Mutating a nanobody against a Desulfobulbaceae PDZ domain-containing protein

The target, a PDZ domain-containing protein from Desulfobulbaceae: MGLALQELTSELAKQFGYDKGQGILITQITPNSPADSVGIQAGQLIEEVNRVRVHSVADLKKAVKKGKNPNQLLLRIRAGEYSKYVVLRIEK

The starting nanobody, numbered sequentially like the target: QVQLVESGGGLVQPGGSLRLSCAASGFTFSENRMSWVRQAPGEGFEWVSSIDPDGETNDGDSAKGRFTTSRDDAKNTLYLQMSNLQPEDTGVYYCATLYITEGLVLKASWGQGTQVTVSS

Structure prediction before any mutation:
Amino acid sequence: MGLALQELTSELAKQFGYDKGQGILITQITPNSPADSVGIQAGQLIEEVNRVRVHSVADLKKAVKKGKNPNQLLLRIRAGEYSKYVVLRIEK
Amino acid sequence: QVQLVESGGGLVQPGGSLRLSCAASGFTFSENRMSWVRQAPGEGFEWVSSIDPDGETNDGDSAKGRFTTSRDDAKNTLYLQMSNLQPEDTGVYYCATLYITEGLVLKASWGQGTQVTVSS
């Protein structure tokens, strides 16, 4: 998948210019991964998974365990001042 | 280490039935959504069905009315009961799961697949 994640601590939220609890921080993107191919970058947030708002890694874990199509995730990604929806497809 | 091993595939005539199994290990099976995905020769992956930890199933268009997905959490096993099989159901059938590792990495695990061939 190419995504490494971290809780958005108060310190990290301040460092990156986010609000506490705004989302889950993306810390690393593997080059040439599915995440890289859709333009996700380190320093962005995951705000929603499959249209469910996520504020913590615990929320993310729940959201990943549910949904209709398990071979892809619909993510809302905060990139700077804008959020966008991307589809992250799971590859073998 | 997550492992998924499919079995139960084979050659069947149109209208026939097969039951696929997926043996799982290396994670807490009962807490994870499990899925069946297939790939026909020369085509991409098509979602067949999924089953949530609470037993709720969701079917793709190809599976509705013909396939039944179930799980046995005591045996860490996922099942797909296929009926009224047609040549277009031919392909490799995989079980898969999506999860977050303890190191907070989003991962997918797939089995090696089991071949289903419906010959006319």

All structures and outcomes here are computed, and none has been confirmed by experiment.

Q: In the binder's CDR3, I100 rests against target L60 and K61, and A108 against target I90. Is I100V+A108V predicted to strengthen or weaken binding?

A: To strengthen it, making this mutant the running best. V100 keeps both helix contacts, and V108 adds target M1. The larger side chain at 108 may fill hydrophobic space, though neither mutation is tested alone.

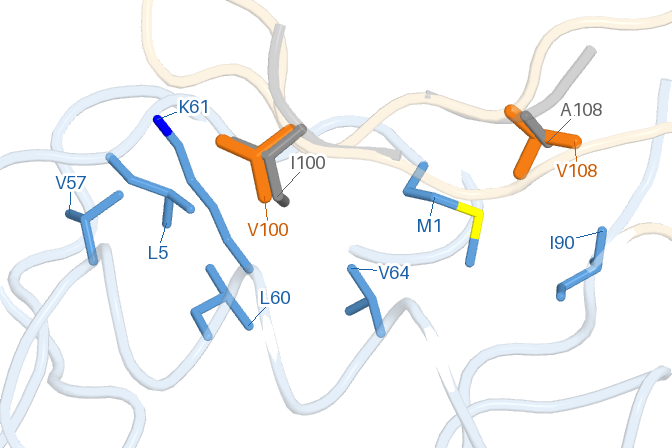
I100V+A108V near target M1, L60, K61 and I90, with old side chains gray, new ones orange and target residues blue. Each close-up shows one of several predicted models, with close polar atoms joined by dashes; a bond that most other predictions lack is treated as absent in the text.

Q: N32 in CDR1 grazes target K65, while V100 meets target L60 and K61. True or false: N32E+V100W would cost the binder some predicted binding.

A: True, a great deal. No reliable complex emerges. Tryptophan may be too bulky beside the helix, though E32 could share the blame.

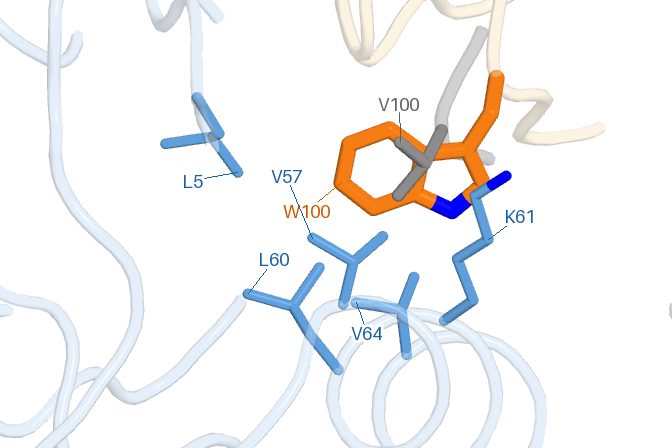
V100W near target V57, L60, K61 and V64.

Q: Y99 in CDR3 only brushes target V64. How does Y99R affect predicted recognition of the target?

A: Recognition improves greatly, and this becomes the running best. R99 also only brushes V64, so its own contacts do not explain the gain. Elsewhere, binder R33, S50 and P53 gain contacts with target G67, K68 and K65, respectively, suggesting an indirect effect on how the binder sits.

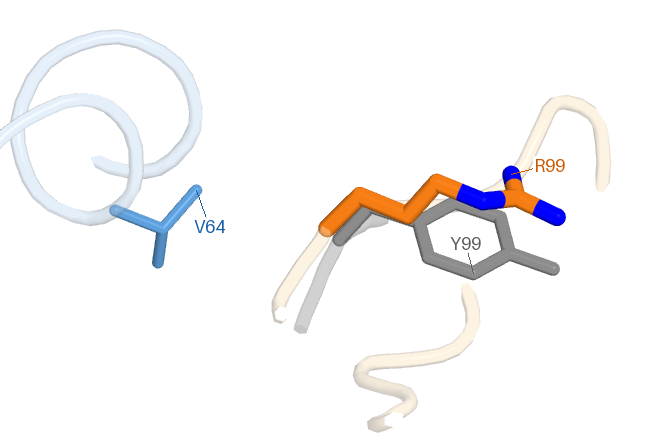
Y99R beside target V64.

Q: In CDR3, L98 contacts target V64 and L73, R99 grazes V64, and L104 lies against target L5, their backbones hydrogen-bonded. Is L98W+R99Y+L104S predicted to strengthen or weaken binding?

A: To weaken it sharply. W98 reaches further, including to target M1 and I90, and S104 keeps the backbone bond, but CDR2 loses contacts with target K66 and G67. Undoing the helpful arginine probably contributes.

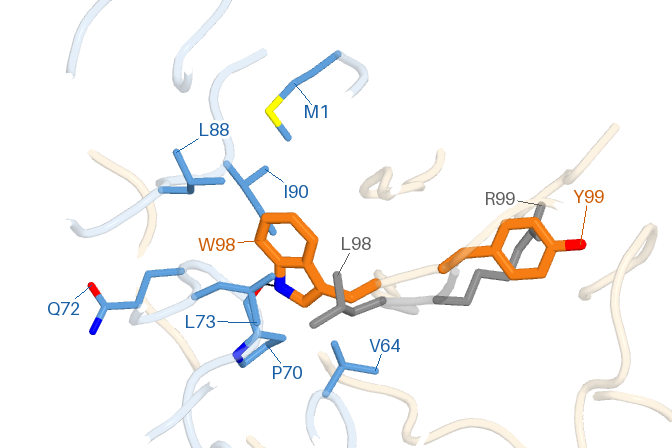
L98W+R99Y near target M1, V64, P70, L73 and I90.

Q: S35 in CDR1 contacts target P70, A96 in CDR3 skims it, and L104 pairs with target L5. True or false: S35V+A96V+L104I would reduce predicted binding.

A: True, substantially. V35 keeps P70 and I104 adds target V57, but binder W47 and S50 lose contacts with target K68. The added branched side chains may shift the binder against that loop.

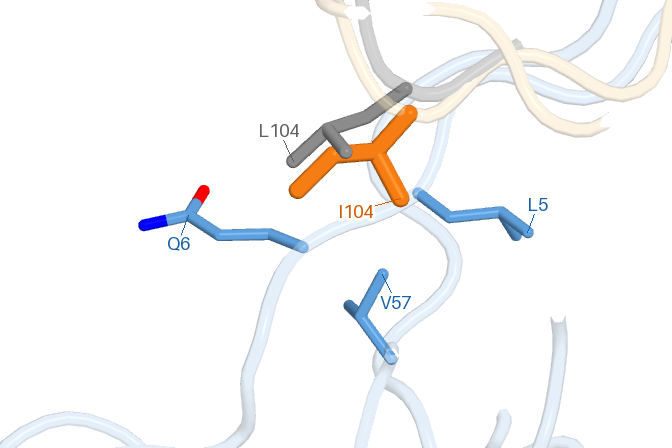
L104I near target L5, Q6 and V57.

Q: L98 sits against target V64 and L73, and V108 against target I90. What does L98W+V108A do to predicted recognition?

A: Recognition suffers badly. W98 trades V64 for other neighbours, A108 scarcely reaches I90, and CDR2 loses contacts with target K65, K66 and K68. The large ring may displace the binder, while alanine probably leaves a gap.

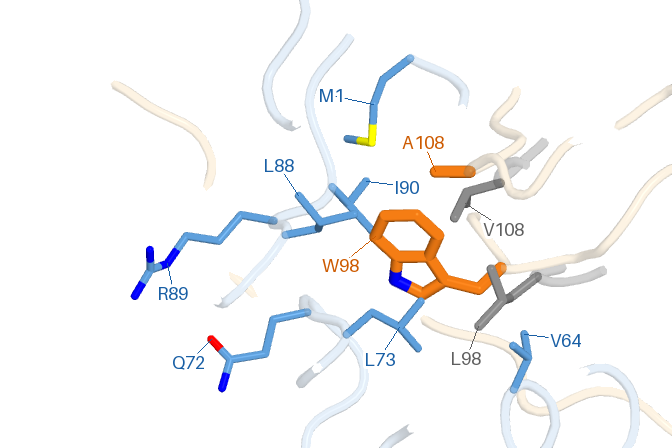
L98W+V108A near target M1, V64, L73, L88 and I90.

Q: K107 in CDR3 has no lasting contact with the target. Is K107S predicted to strengthen or weaken binding?

A: To weaken it. Serine makes no lasting contact either, and neighbouring L106 trades target L73 for L3. The contacts offer no clear explanation.

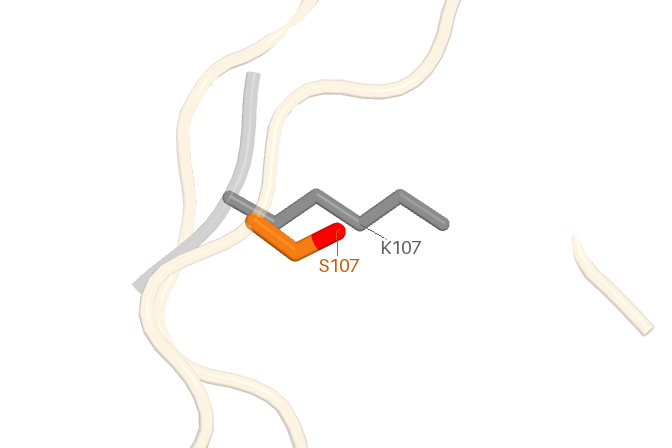
K107S, with no target residue near enough to draw.

Q: S50 in CDR2 hydrogen-bonds to the backbone of target K68, and L104 pairs with target L5. True or false: S50H+L104Q would cost predicted binding.

A: True, and the loss is large. Q104 retains the pairing, but H50 touches target P70 instead of K68, and binder W47 loses target K68 and N69. Histidine may crowd a space suited to a small hydroxyl.

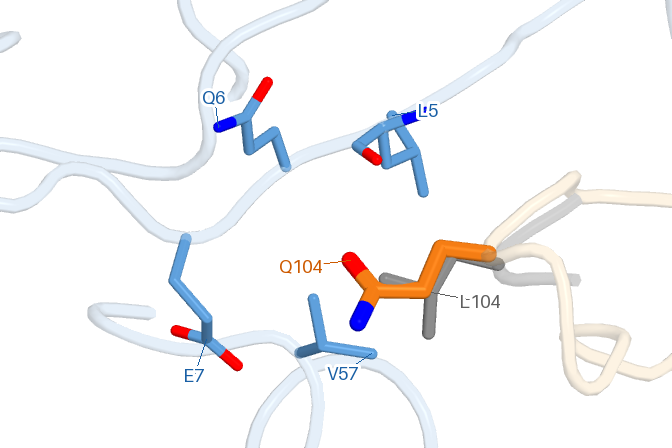
L104Q near target L5, Q6, E7 and V57.

Q: R33 in CDR1 hydrogen-bonds to the backbones of target V64, K66 and G67, while L98 contacts V64 and L73. How does predicted recognition respond to R33Q+L98V?

A: It falls steeply, despite a new salt bridge from binder E31 to target K65. Q33 loses those bonds, forming a backbone one with K65 instead, and V98 no longer reaches L73. Arginine probably suits the exposed carbonyls where the target helix ends.

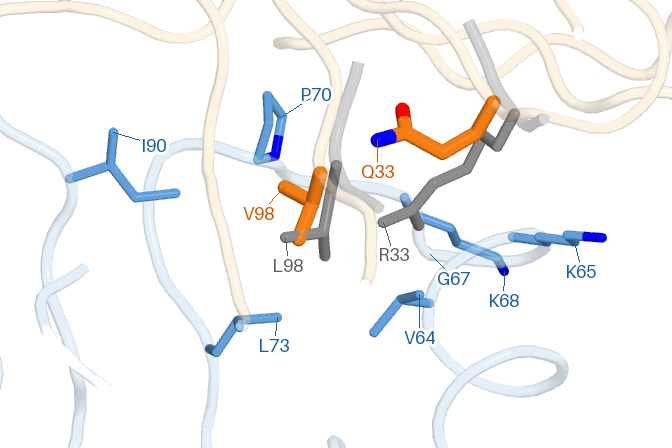
R33Q+L98V near target V64, K65, G67, P70 and L73.

Q: L98 meets target V64 and L73, G103 in CDR3 has no stable contact, and V108 meets target I90. Is L98I+G103S+V108A predicted to strengthen or weaken binding?

A: To weaken it greatly. I98 adds target P70 and I90, but A108 only skims I90, and binder N58 loses its bond to target G67. S103 stays clear. Poorer hydrophobic fit is plausible, with no single mutation isolated.

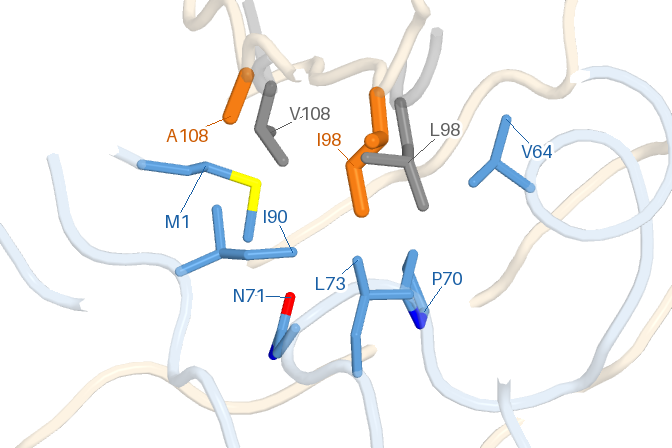
L98I+V108A near target M1, V64, P70, L73 and I90.

Q: N58 in CDR2 bonds to target G67's backbone, and R99 grazes target V64. L106 in CDR3 contacts target M1 and L73 and pairs backbones with target L3. True or false: N58Q+R99K+L106Q would lower predicted binding.

A: True, drastically. The binder finds no dependable placement. Polar glutamine probably suits the hydrophobic patch around position 106 poorly, although all three mutations could matter.

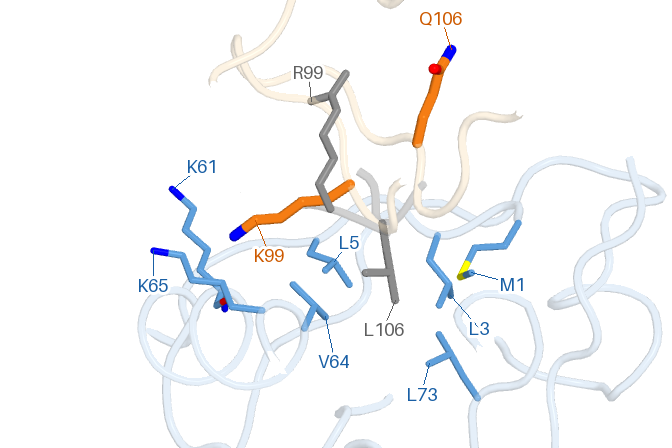
L106Q+R99K overlaid on the earlier design's pose, near target M1, L3, V64 and L73.

Q: L106 lies among target M1, L3 and L73. What effect does L106R alone have on predicted recognition?

A: Recognition suffers severely, with no credible docked arrangement. Burying a charge among these nonpolar side chains is likely costly, consistent with the preceding glutamine mutant.

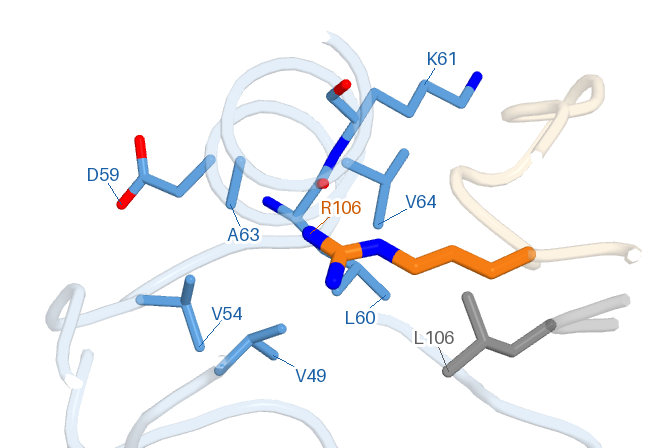
L106R overlaid on the earlier design's pose, near target V54, L60, K61 and V64.

Q: S35 touches target P70, and L98 touches target V64 and L73. Is S35T+L98Q predicted to strengthen or weaken binding?

A: To weaken it greatly, leaving the complex uncertain. Glutamine brings an amide to a greasy surface, and threonine, like valine earlier, may crowd P70.

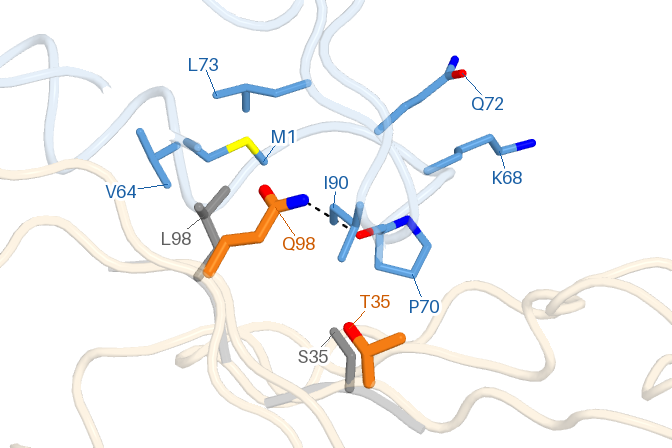
L98Q+S35T near target V64, P70 and L73.

Q: R33 bonds to the backbones of target V64, K66 and G67, and P53 in CDR2 rests on target K65. True or false: R33E+P53I would cost predicted binding.

A: True, heavily, and no convincing complex forms. Although target lysines are close, glutamate cannot donate hydrogen bonds to backbone carbonyls. Removing proline may also loosen CDR2.

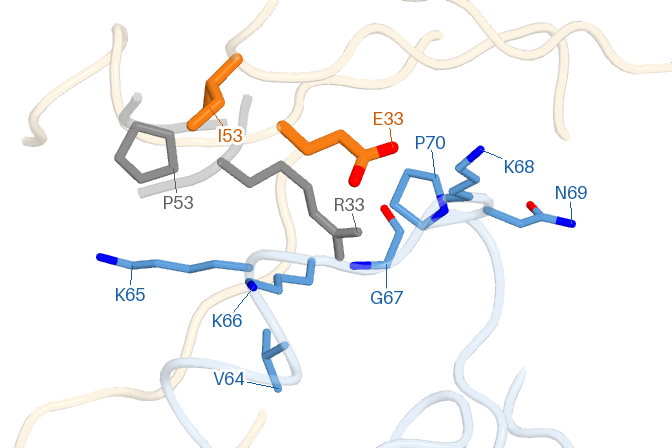
R33E+P53I near target V64, K65, K66 and G67.

Q: L104 leans on target L5 and hydrogen-bonds to its backbone. How does L104G change predicted recognition?

A: Recognition drops sharply, and the binder's position becomes uncertain. Glycine could still make the backbone bond, so lost side-chain packing or added flexibility is the likely cause.

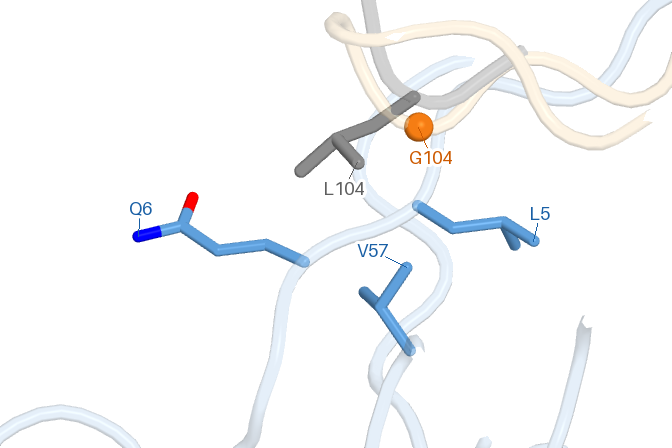
L104G near target L5, Q6 and V57.

Q: P53 contacts target K65, and R99 brushes target V64. Is P53R+R99K predicted to strengthen or weaken binding?

A: To weaken it severely, with no trustworthy complex. R53 may be repelled by the target's lysines, and K99 may be unable to stand in for arginine despite sharing its charge.

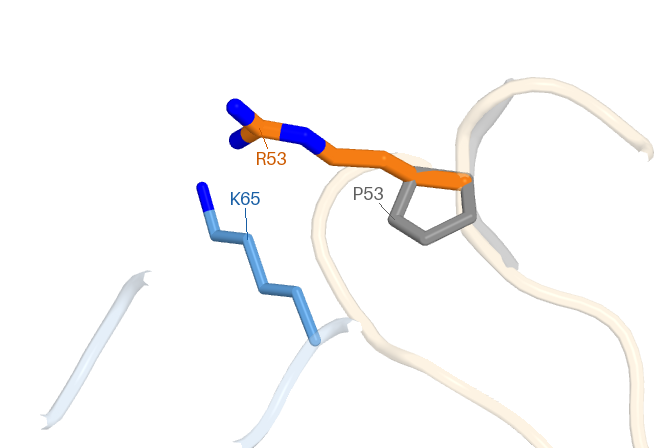
P53R overlaid on the earlier design's pose, beside target K65.

Q: P53 meets target K65, L98 meets target V64 and L73, and R99 skims V64. True or false: P53G+L98G+R99G would reduce predicted binding.

A: True, by a wide margin. No clear binding mode remains. The glycines remove packing surface and probably make both CDR2 and CDR3 floppier.

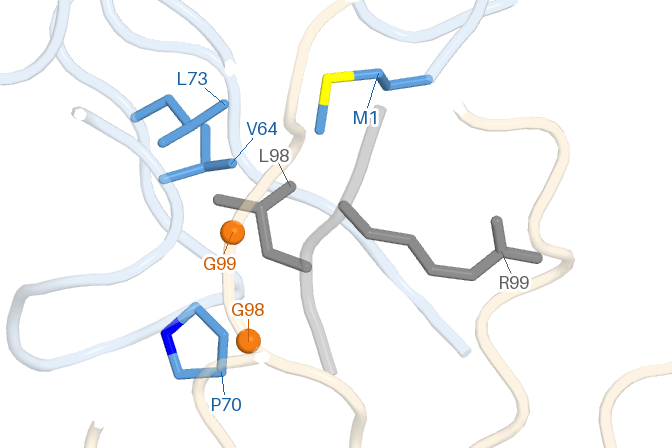
L98G+R99G overlaid on the earlier design's pose, near target V64, P70 and L73.

Q: L104 makes both packing and backbone contacts with target L5. What does L104S alone do to predicted recognition?

A: Recognition suffers greatly, although serine keeps both kinds of contact. Together with the glycine mutant, this suggests that backbone pairing is insufficient without leucine's nonpolar bulk.

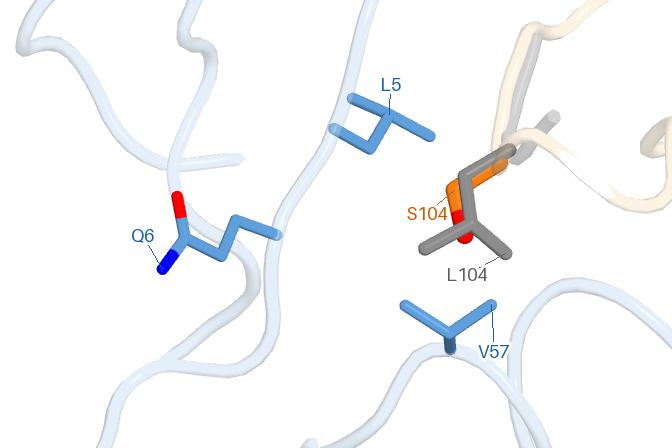
L104S near target L5, Q6 and V57.

Q: T101, G103 and K107 in CDR3 all lack lasting target contacts. Is T101D+G103A+K107S predicted to strengthen or weaken binding?

A: To strengthen it, making this mutant the running best. D101 and A103 stay clear of the target, S107 grazes target M1 and G2, and binder D52 gains a bond to target G67's backbone. Since K107S alone is unfavorable, its partners probably matter. Alanine may stiffen the loop, and the more negative charge may suit the lysine-rich site.

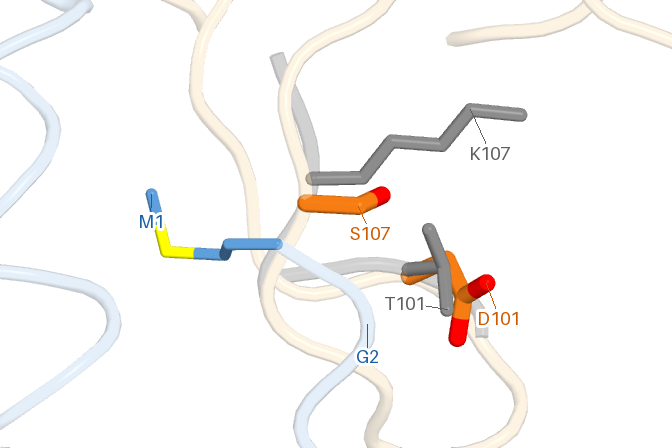
K107S+T101D with target M1 and G2.

The best design overall carries Y99R+I100V+T101D+G103A+K107S+A108V, and its predicted binding far exceeds the starting nanobody's: QVQLVESGGGLVQPGGSLRLSCAASGFTFSENRMSWVRQAPGEGFEWVSSIDPDGETNDGDSAKGRFTTSRDDAKNTLYLQMSNLQPEDTGVYYCATLRVDEALVLSVSWGQGTQVTVSS

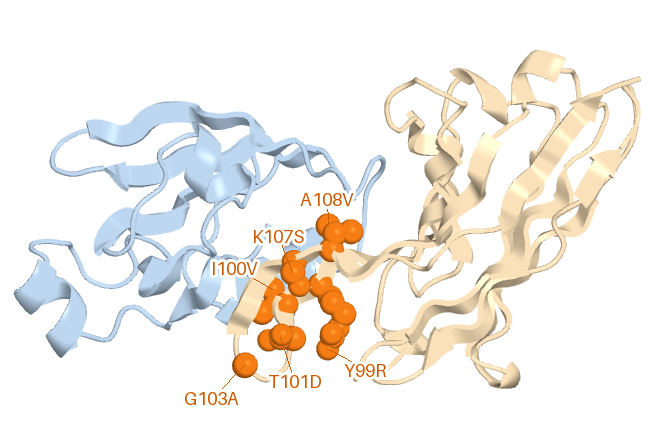
The final complex, with the target pale blue, the binder pale orange and side chains that differ from the start as orange spheres.

The predictions favor a CDR3 that pairs with the target's strand at L3 and L5, with leucines at binder positions 104 and 106. They also favor moderately sized hydrophobic residues nearby: L98 against target V64 and L73, V100 against target L60 and K61, and V108 against target I90. Arginine is preferred at binder position 99, despite little direct contact.

Along target V64 to P70, the modelled interface relies on backbone hydrogen bonds from binder R33, S50, D52 and N58, with small S35 against P70, P53 against K65, and D54 forming a salt bridge to K66. Framework residues W47 and W110 cover target K68 to N71 and K92.

The clearest things to avoid are glycine or serine at binder position 104 and arginine at 106. Replacing R33, P53 or L98, or enlarging S35, S50 or V100, also looks unfavorable, though that evidence comes only from combined mutations.